# Building a Nanobody Interface on CutA, One Edit at a Time

The target is CutA, the divalent-cation tolerance protein, from Burkholderiaceae.

Target sequence: MKPTAYLVITTVPDEERAQHLALMAVERGFAACAQVQSPCQSFYWWDDKVQQDQEFPVHLKTNADKLAVLEEFIKNHHPYDVPQIVAIAIDHLENQYGNWLNEELKKH

Starting nanobody: QVQLQESGGGLVQPGGSLRLSCAASGSISSISTMGWYRQAPGKQRELVAAILSATLTNYADSVKGRFTISRDNAKNTVYLQMNSLKPEDTAVYYCTADLPGTFDEYWGQGTQVTVSS

Computed backbone of the complex, before any changes:
């Protein structure tokens, strides 16, 4: 049986918040690892205009047991009222990496 | 500004129980996540339990099934019921409270729990 894992993606408005989110998520055992990505340009409708903002994506890996707590943690600490939080099921994990991921989440 | 006050620590025999309480006070009208960390001598602090919402809690594997976190929102108080205590649970236990929308968190001064014959 292969483990079920998730890639959770959120975006925050600055690098400092991205780094804090990543650090706290891992430290609290809600994610096995987290990567702060290079900044991106986000485009979306708001206030009847297409907005353009720079944001910092954060990619967090977790499993089915921790998904709900990770999502709530992100929501609770996010500066936006309705933040982007998207979870993508990982179809396949290399066996040794998958074992590491699940063991790390159990430790914390 | 928020102040956190822990109580309920002490010395207990293996297999015994303790109930920790942590009351939040100050000028802050809301708190998102409350939780308990512990630090044993020579070790880093570790999360023991957190209550993130009315229905969502998280426990370290080492305490799952033995410890229960709960919260009284009217009193801004979080509790940790610790059952079946083991010598490995010996540590200073710290209460924490997170402010919503930020990564600012408040810490109590800690309360000692010692599990020994």
């Amino acid at each position: 049986m292969k483990p079920t894992a998730y890639l959770v993606i959120t975006t925050v408005p600055d690098e400092e918040r991205a780094q804090h989110l990543a650090l706290m998520a891992v430290e609290r055992g809600f994610a096995a690892c987290a990567q702060v990505q290079s900044p991106c340009q986000s485009f979306y409708w708001w206030d009847d205009k297409v907005q353009q903002d720079q944001e910092f994506p954060v990619h967090l890996k977790t499993n089915a047991d921790k998904l709900a707590v990770l999502e709530e943690f992100i929501k609770n600490h996010h500066p936006y009222d309705v933040p982007q939080i998207v979870a993508i099921a990982i179809d396949h994990l290399e066996n040794q990496y998958g074992n590491w991921l699940n063991e790390e989440l159990k430790k914390h | 500004q928020v102040q956190l006050q822990e109580s309920g620590g002490g010395l207990v025999q293996p297999g015994g129980s303790l109930r920790l309480s942590c009351a939040a006070s100050g000028s802050i009208s809301s708190i998102s996540t409350m939780g308990w960390y512990r630090q044993a001598p020579g070790k880093q602090r570790e999360l023991v339990a957190a209550i993130l919402s009315a229905t969502l809690t998280n426990y370290a594997d080492s305490v799952k099934g033995r410890f229960t976190i709960s919260r009284d929102n009217a009193k801004n108080t979080v509790y940790l019921q610790m059952n079946s205590l083991k010598p490995e649970d010996t540590a200073v236990y710290y209460c924490t409270a997170d402010l919503p929308g930020t990564f600012d968190e408040y810490w109590g001064q800690g309360t000692q729990v010692t599990v020994s014959s």

Every structure here is a model, and every verdict on binding is a prediction computed from the modelled interface, not a laboratory measurement. Residues are numbered sequentially along each chain shown.

## 1. S53E

The first mutant carries one edit in CDR2, S53E. Versus the template, which here is the starting design, it is probably the weaker binder, and by a large margin.

In the template, S53 is a small side chain that only grazes the target's E72. The edit puts a larger, negatively charged side chain there, and the model no longer finds a dependable placement for the nanobody, so there are no new contacts to read. A plausible reason is charge: a glutamate facing the target's own glutamate should be repelled. The starting design stays as the template.

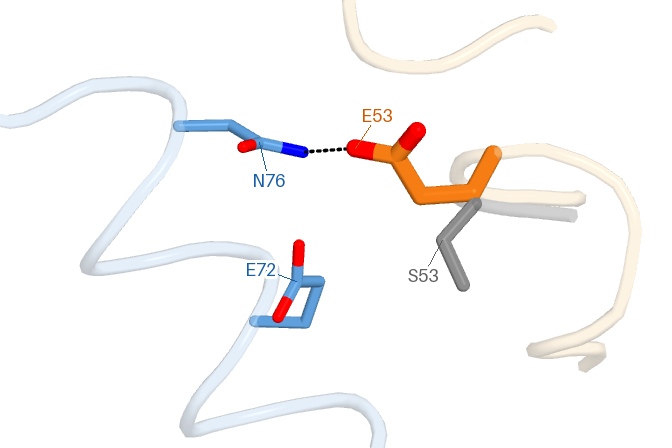
Close-up of S53E with the target's E72 and N76; the old side chain is gray, the new one orange and the target's residues blue. These views use one predicted model apiece and draw its polar contacts as dashes; a bond that most other predictions lack is treated as absent in the text.

## 2. S30K, T33E and N58D

This mutant combines three edits: S30K and T33E in CDR1, and N58D in CDR2. Next to the template, it is predicted to bind the target better.

T33 hydrogen-bonds to the target's N76. As E33 it keeps that bond, adds one to H77 and forms a salt bridge with R28. N58 packs on F30 and hydrogen-bonds to K66; as D58 it still packs on F30, also reaches V69, and now pairs with K66 through a salt bridge. Residue 30 has no lasting contact with the target either before or after its edit. Nearby, the binder's S53 now packs on E72.

Two new acidic side chains facing two basic target residues probably suit this surface, but the edits came together, so none can be credited alone. All three are carried forward in the new template.

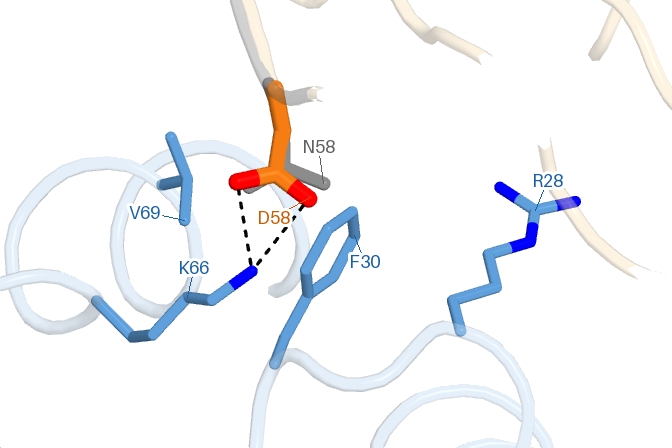
Close-up of N58D with the target's R28, F30, K66 and V69.

## 3. L52Q

Here a CDR2 leucine becomes glutamine: L52Q. Summary: a large setback, as predicted.

L52 sits in the middle of a mostly greasy patch. Its side chain packs on the target's F30, V69, E72 and F73, while its backbone hydrogen-bonds to N76. With glutamine in its place, the modelled complex loses its definite arrangement. Glutamine is about as long as leucine but polar, so the likely cost is placing a polar group where the target offers mainly hydrophobic surface. The template is unchanged.

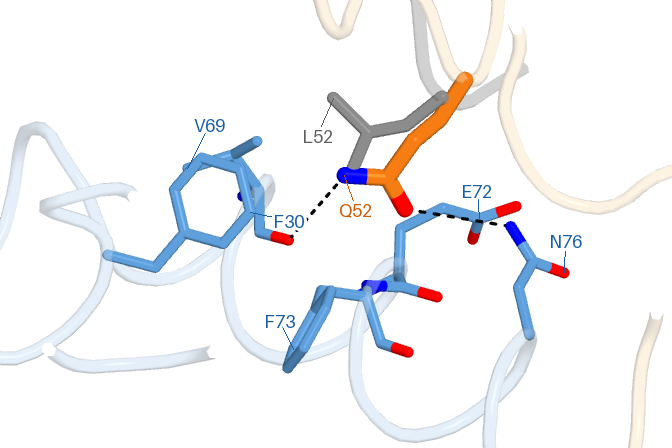
Close-up of L52Q with the target's F30, V69, E72, F73 and N76.

## 4. D98N

In CDR3, D98N swaps an aspartate for its uncharged near-twin. For binding to the target, the edit is predicted to be detrimental, a plain loss rather than a collapse.

D98 forms a salt bridge with the target's R28, and it both hydrogen-bonds to and packs on H77. N98 still packs on H77 and still reaches R28, but only through a hydrogen bond; the salt bridge and the bond to H77 are gone. Elsewhere, the binder's E33 gains packing on H77 and E105 on M24, which evidently doesn't make up the difference.

The two side chains are nearly the same size, so the missing negative charge is the likeliest reason. D98 stays, and so does the template.

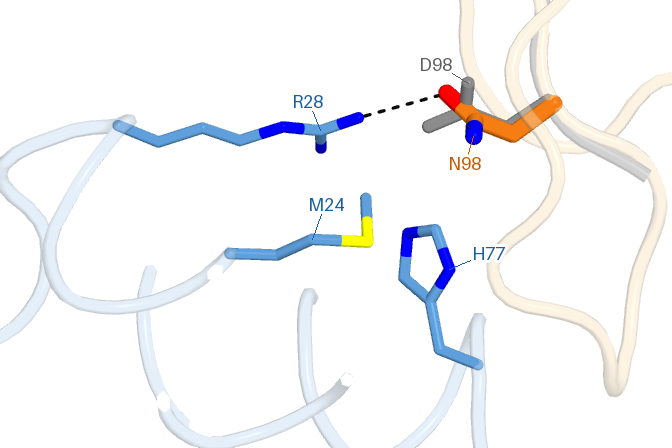
Close-up of D98N with the target's M24, R28 and H77.

## 5. T57N

The next edit, T57N, is also in CDR2. Its likely effect is that binding gets neither stronger nor weaker.

T57 lies at the edge of the interface, just brushing the target's V69, and N57 does the same. The binder's E33 picks up some packing on N76 and H77 in this model, without any predicted benefit. Exchanging one modest polar side chain for another probably matters little where there is so little contact to begin with. The template keeps T57.

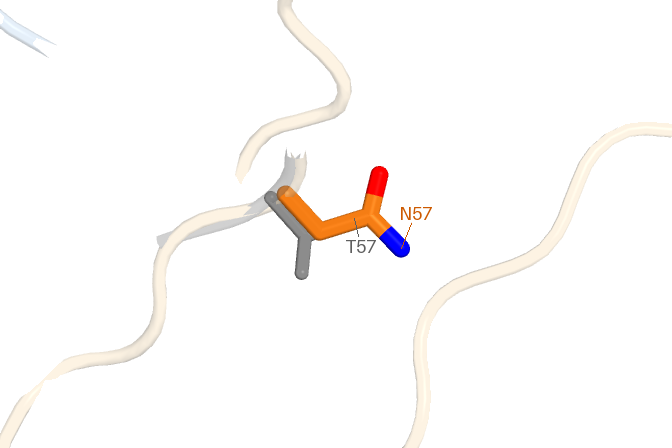
Close-up of T57N; no target residue is close enough to be drawn.

## 6. F103R

F103R replaces a CDR3 phenylalanine with arginine. Versus the template, the mutant is probably a far weaker binder.

F103 touches more target residues than any other side chain in CDR3: it packs on R17, H20, L21, M24 and H77. The arginine mutant has no reliable modelled pose, so that whole cluster of contacts can't be counted on. Arginine is long and positively charged, and the target already has R17 here, so repulsion and the loss of a nonpolar ring are both reasonable suspects. F103 remains in the template.

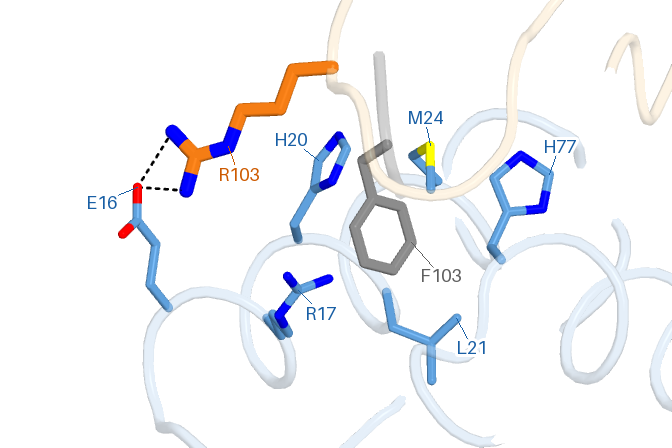
Close-up of F103R with the target's E16, R17, H20, L21, M24 and H77.

## 7. E105Q

E105Q, near the end of CDR3, removes a negative charge while nearly keeping the side chain's size. Next to the template, the mutant is predicted to bind the target about equally well.

E105 forms a salt bridge with the target's R28. Q105 merely grazes that arginine, and the binder's E33 also loses its hydrogen bond to N76. On paper that looks costly, yet the prediction hardly moves. One likely reason is that E33 and D98 still form salt bridges with R28, leaving the arginine well matched without a third acid. The template is unchanged.

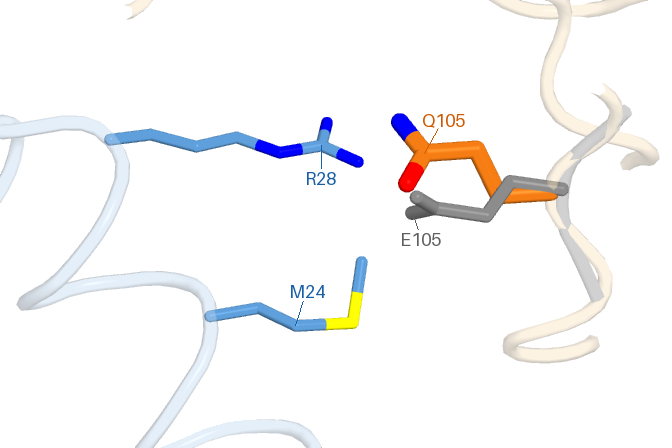
Close-up of E105Q with the target's M24 and R28.

## 8. L99V

L99V trims a CDR3 leucine to the slightly smaller valine. Summary: a neutral change, by prediction.

L99 has only a marginal touch on the target's N76, and V99 has no lasting contact at all. Both side chains are hydrophobic and neither is doing much at the interface, so a small change in size probably has little to act on. The template keeps L99.

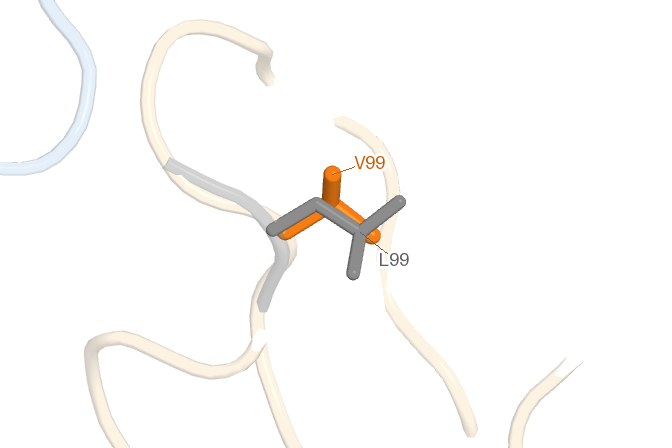
Close-up of L99V; no target residue is close enough to be drawn.

## 9. L56W

This edit, L56W, puts a large aromatic side chain into CDR2. For binding to the target, it is predicted to be strongly detrimental.

L56 packs on the target's A68, V69 and E72, the last two of which also contact L52. Tryptophan is hydrophobic too, so greasiness alone can't be the problem. It is much bulkier, though, and the model can't settle the mutant against the target. The likeliest explanation is that this spot lacks room for so large a side chain. L56 stays in the template.

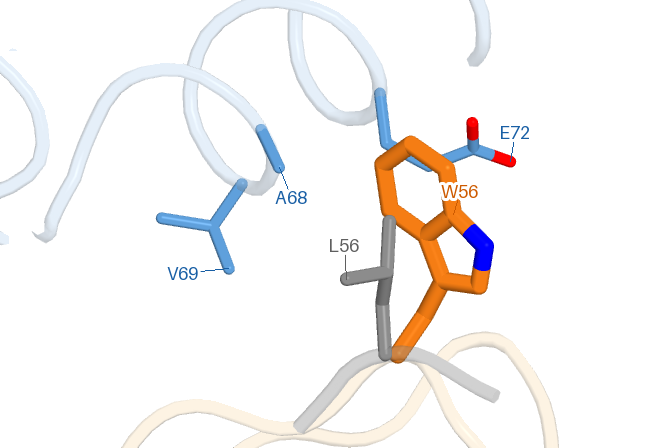
Close-up of L56W, with the mutant laid onto the earlier design's pose, and the target's A68, V69 and E72.

## 10. G101N

G101N gives a side chain to a CDR3 glycine. The likely effect is that binding gets neither stronger nor weaker.

G101 contributes through its backbone, which hydrogen-bonds to the backbone of the target's N76. N101 keeps that bond, and its new side chain packs on H78 and hydrogen-bonds to that residue's backbone. The mutant therefore gains visible contacts without a predicted gain in binding, and the contacts themselves don't explain why. It is a useful caution against judging a design by tallying interactions. The template keeps G101.

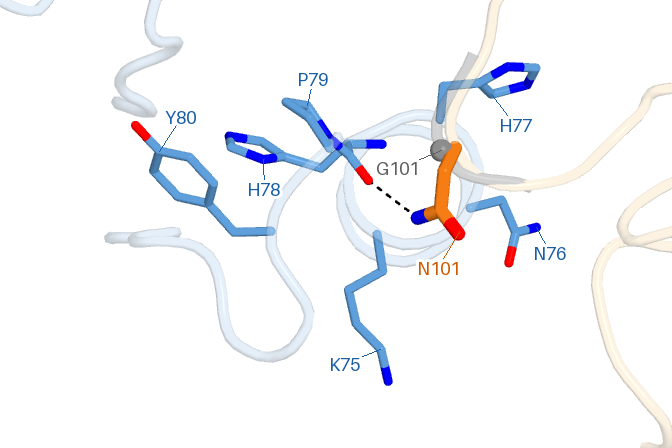
Close-up of G101N with the target's K75, N76, H77, H78, P79 and Y80.

## 11. L52W, D58S and F103Y

Three edits arrive together: L52W and D58S in CDR2, and F103Y in CDR3. Versus the template, this mutant is probably much the weaker binder.

All three positions are busy. L52 packs on the target's F30, V69, E72 and F73, D58 holds K66 in a salt bridge, and F103 fills the cluster around R17, H20, L21, M24 and H77. The mutant has no trustworthy pose, so none of the replacements can be examined in place.

Extra bulk at 52, a lost charge at 58 and an added hydroxyl at 103 could each hurt, but this mutant can't separate them. The template is unchanged.

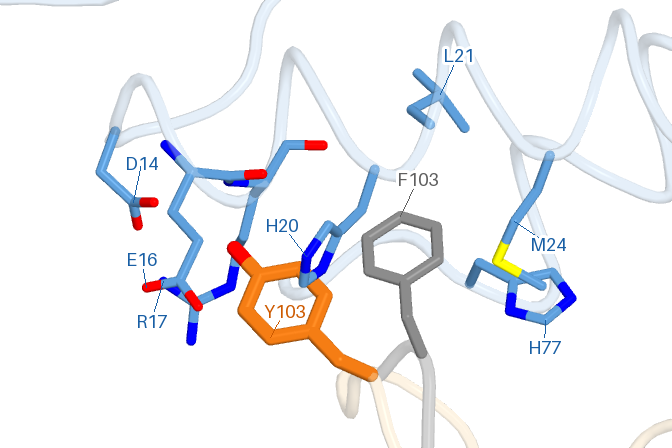
Close-up of F103Y, with the mutant laid onto the earlier design's pose, and the target's D14, E16, R17, H20, L21, M24 and H77.

## 12. T102S

T102S removes one methyl group from a CDR3 side chain. Next to the template, the mutant is predicted to bind the target equally well.

What T102 offers the target is a hydrogen bond from its backbone to H77, and S102 makes the same one. Since the contact doesn't depend on the side chain, a conservative swap probably leaves it undisturbed. T102 stays in the template.

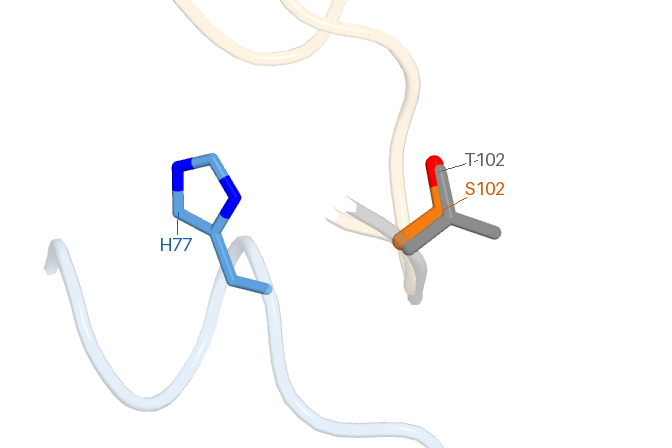
Close-up of T102S with the target's H77.

## 13. S53T

S53T returns to the CDR2 position from the first mutant, this time adding only a methyl group. Summary: predicted to be a neutral change.

In the current template S53 packs on the target's E72, and T53 does too. Around it, the binder's D58 gains packing on K66, while E33 loses its hydrogen bond to N76 and L52 loses both its packing on F30 and its backbone bond to N76. Those losses don't show up in the prediction, and the contacts don't say why.

At position 53 itself, an uncharged side chain of modest size seems acceptable, unlike the glutamate tried earlier. The template keeps S53.

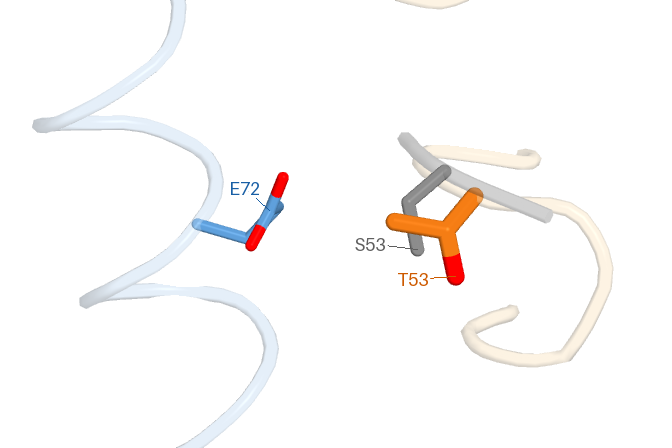
Close-up of S53T with the target's E72.

## 14. F103L

F103L keeps position 103 hydrophobic but removes the aromatic ring. For binding to the target, it is predicted to be strongly detrimental.

F103 packs on the target's R17, H20, L21, M24 and H77. With leucine, the model gives no clear binding arrangement. Because leucine is also nonpolar, hydrophobic character alone appears insufficient; the smaller side chain probably can't replace what the flat, wide ring covers. F103 stays.

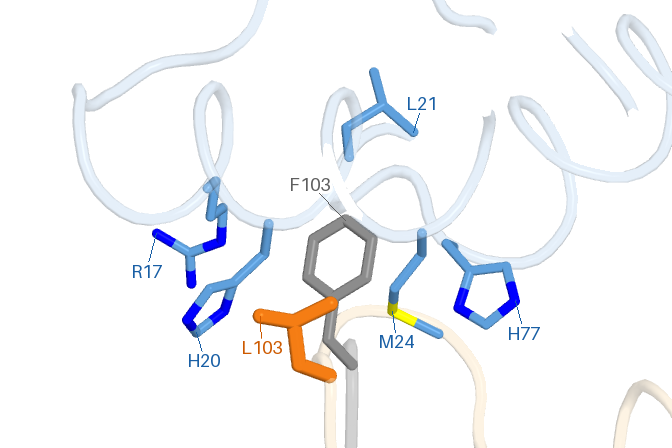
Close-up of F103L, with the mutant laid onto the earlier design's pose, and the target's R17, H20, L21, M24 and H77.

## 15. L56I

L56I exchanges a CDR2 leucine for its isomer, with the same atoms branched differently. The likely effect is that binding gets stronger.

I56 packs on the same target residues as L56 did: A68, V69 and E72. The one recorded gain is elsewhere, where the binder's E33 now also packs on H77. Isoleucine's shape may fit this patch a little better, but the contact list can't confirm it. What it does show is that position 56 accepts a hydrophobic side chain of this size, in contrast to tryptophan. I56 joins the template.

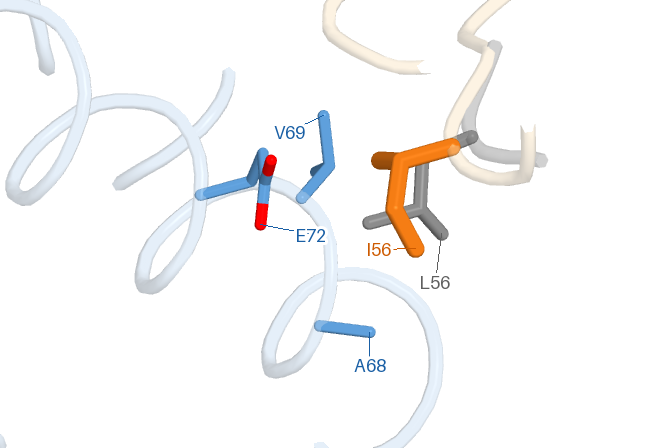
Close-up of L56I with the target's A68, V69 and E72.

## 16. P100K

P100K replaces a CDR3 proline with a long, positively charged lysine. Versus the template, the mutant is probably the stronger binder.

P100 scarcely meets the target's N76. K100 makes similarly slight contact with N76 and K75. Nothing here accounts for the improvement: the touches are faint, and a lysine beside another lysine would not be expected to attract it. The result is best taken as a prediction without a visible cause. K100 is carried forward.

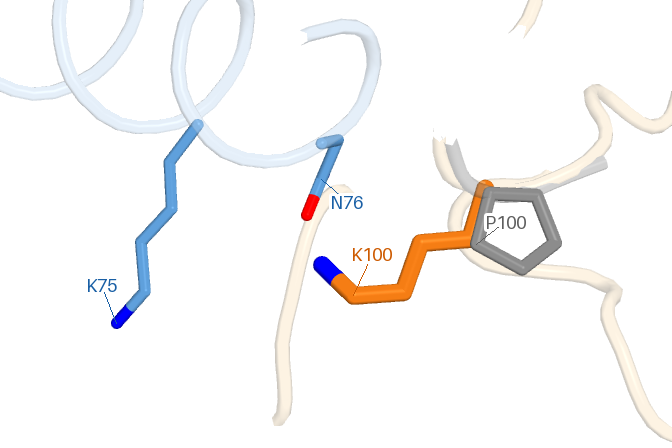
Close-up of P100K with the target's K75 and N76.

## 17. S53T, T102N and F103L

The mutant combines S53T in CDR2 with T102N and F103L in CDR3. Next to the template, it is predicted to bind the target far worse.

S53 packs on the target's E72, T102 bonds to H77 through its backbone, and F103 packs on the R17, H20, L21, M24 and H77 cluster. The model offers no firm pose for the triple mutant. S53T was neutral alone and F103L was severely damaging alone, both in earlier templates, so the loss of the phenylalanine is a likely contributor. T102N was never tested separately, and its share is unknown. The template stands.

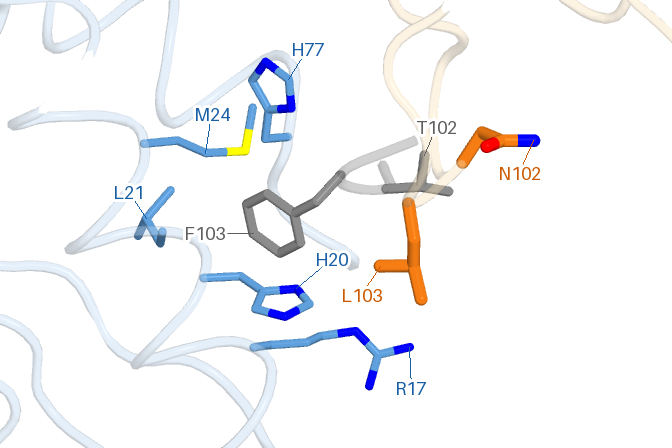
Close-up of F103L and T102N, with the mutant laid onto the earlier design's pose, and the target's R17, H20, L21, M24 and H77.

## The final design

The best design is the template left standing: the starting nanobody with S30K, T33E, L56I, N58D and P100K. It is predicted to bind far better than the start.

Final sequence: QVQLQESGGGLVQPGGSLRLSCAASGSISKISEMGWYRQAPGKQRELVAAILSATITDYADSVKGRFTISRDNAKNTVYLQMNSLKPEDTAVYYCTADLKGTFDEYWGQGTQVTVSS

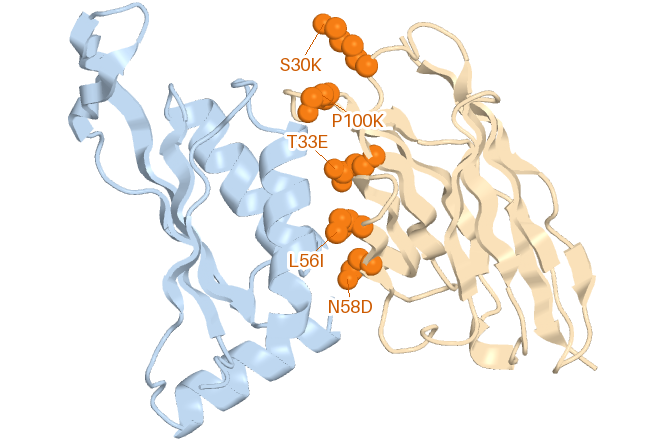
The whole final complex, with the target in pale blue, the binder in pale orange and the side chains that differ from the start as orange spheres.

## What this target wants from a binder

The predictions favor an aromatic, nonpolar side chain at 103, set among the target's R17, H20, L21, M24 and H77. Phenylalanine is the only residue that held up there. Arginine and leucine each failed alone, while tyrosine failed only in company, so its own effect is unresolved.

CDR2 should present medium-sized hydrophobic side chains to the patch around F30, A68, V69 and F73. Leucine serves at 52, where polar glutamine fails; tryptophan there was tried only alongside other edits. At 56, isoleucine is favored over leucine, and tryptophan is best avoided.

The target's basic residues call for acids. Aspartate at 98, facing R28 and H77, is favored over asparagine. Glutamate at 33 and aspartate at 58 pair with R28 and K66, though they arrived together with S30K, so their separate worth is untested. At 105, glutamate and glutamine look interchangeable while the other acids are present.

Near the target's E72, position 53 should stay small and uncharged: serine and threonine both pass, and glutamate does not. Positions 57, 99, 101 and 102 tolerated the gentle single edits tried. Lysine at 100 is favored, for reasons the contacts don't reveal.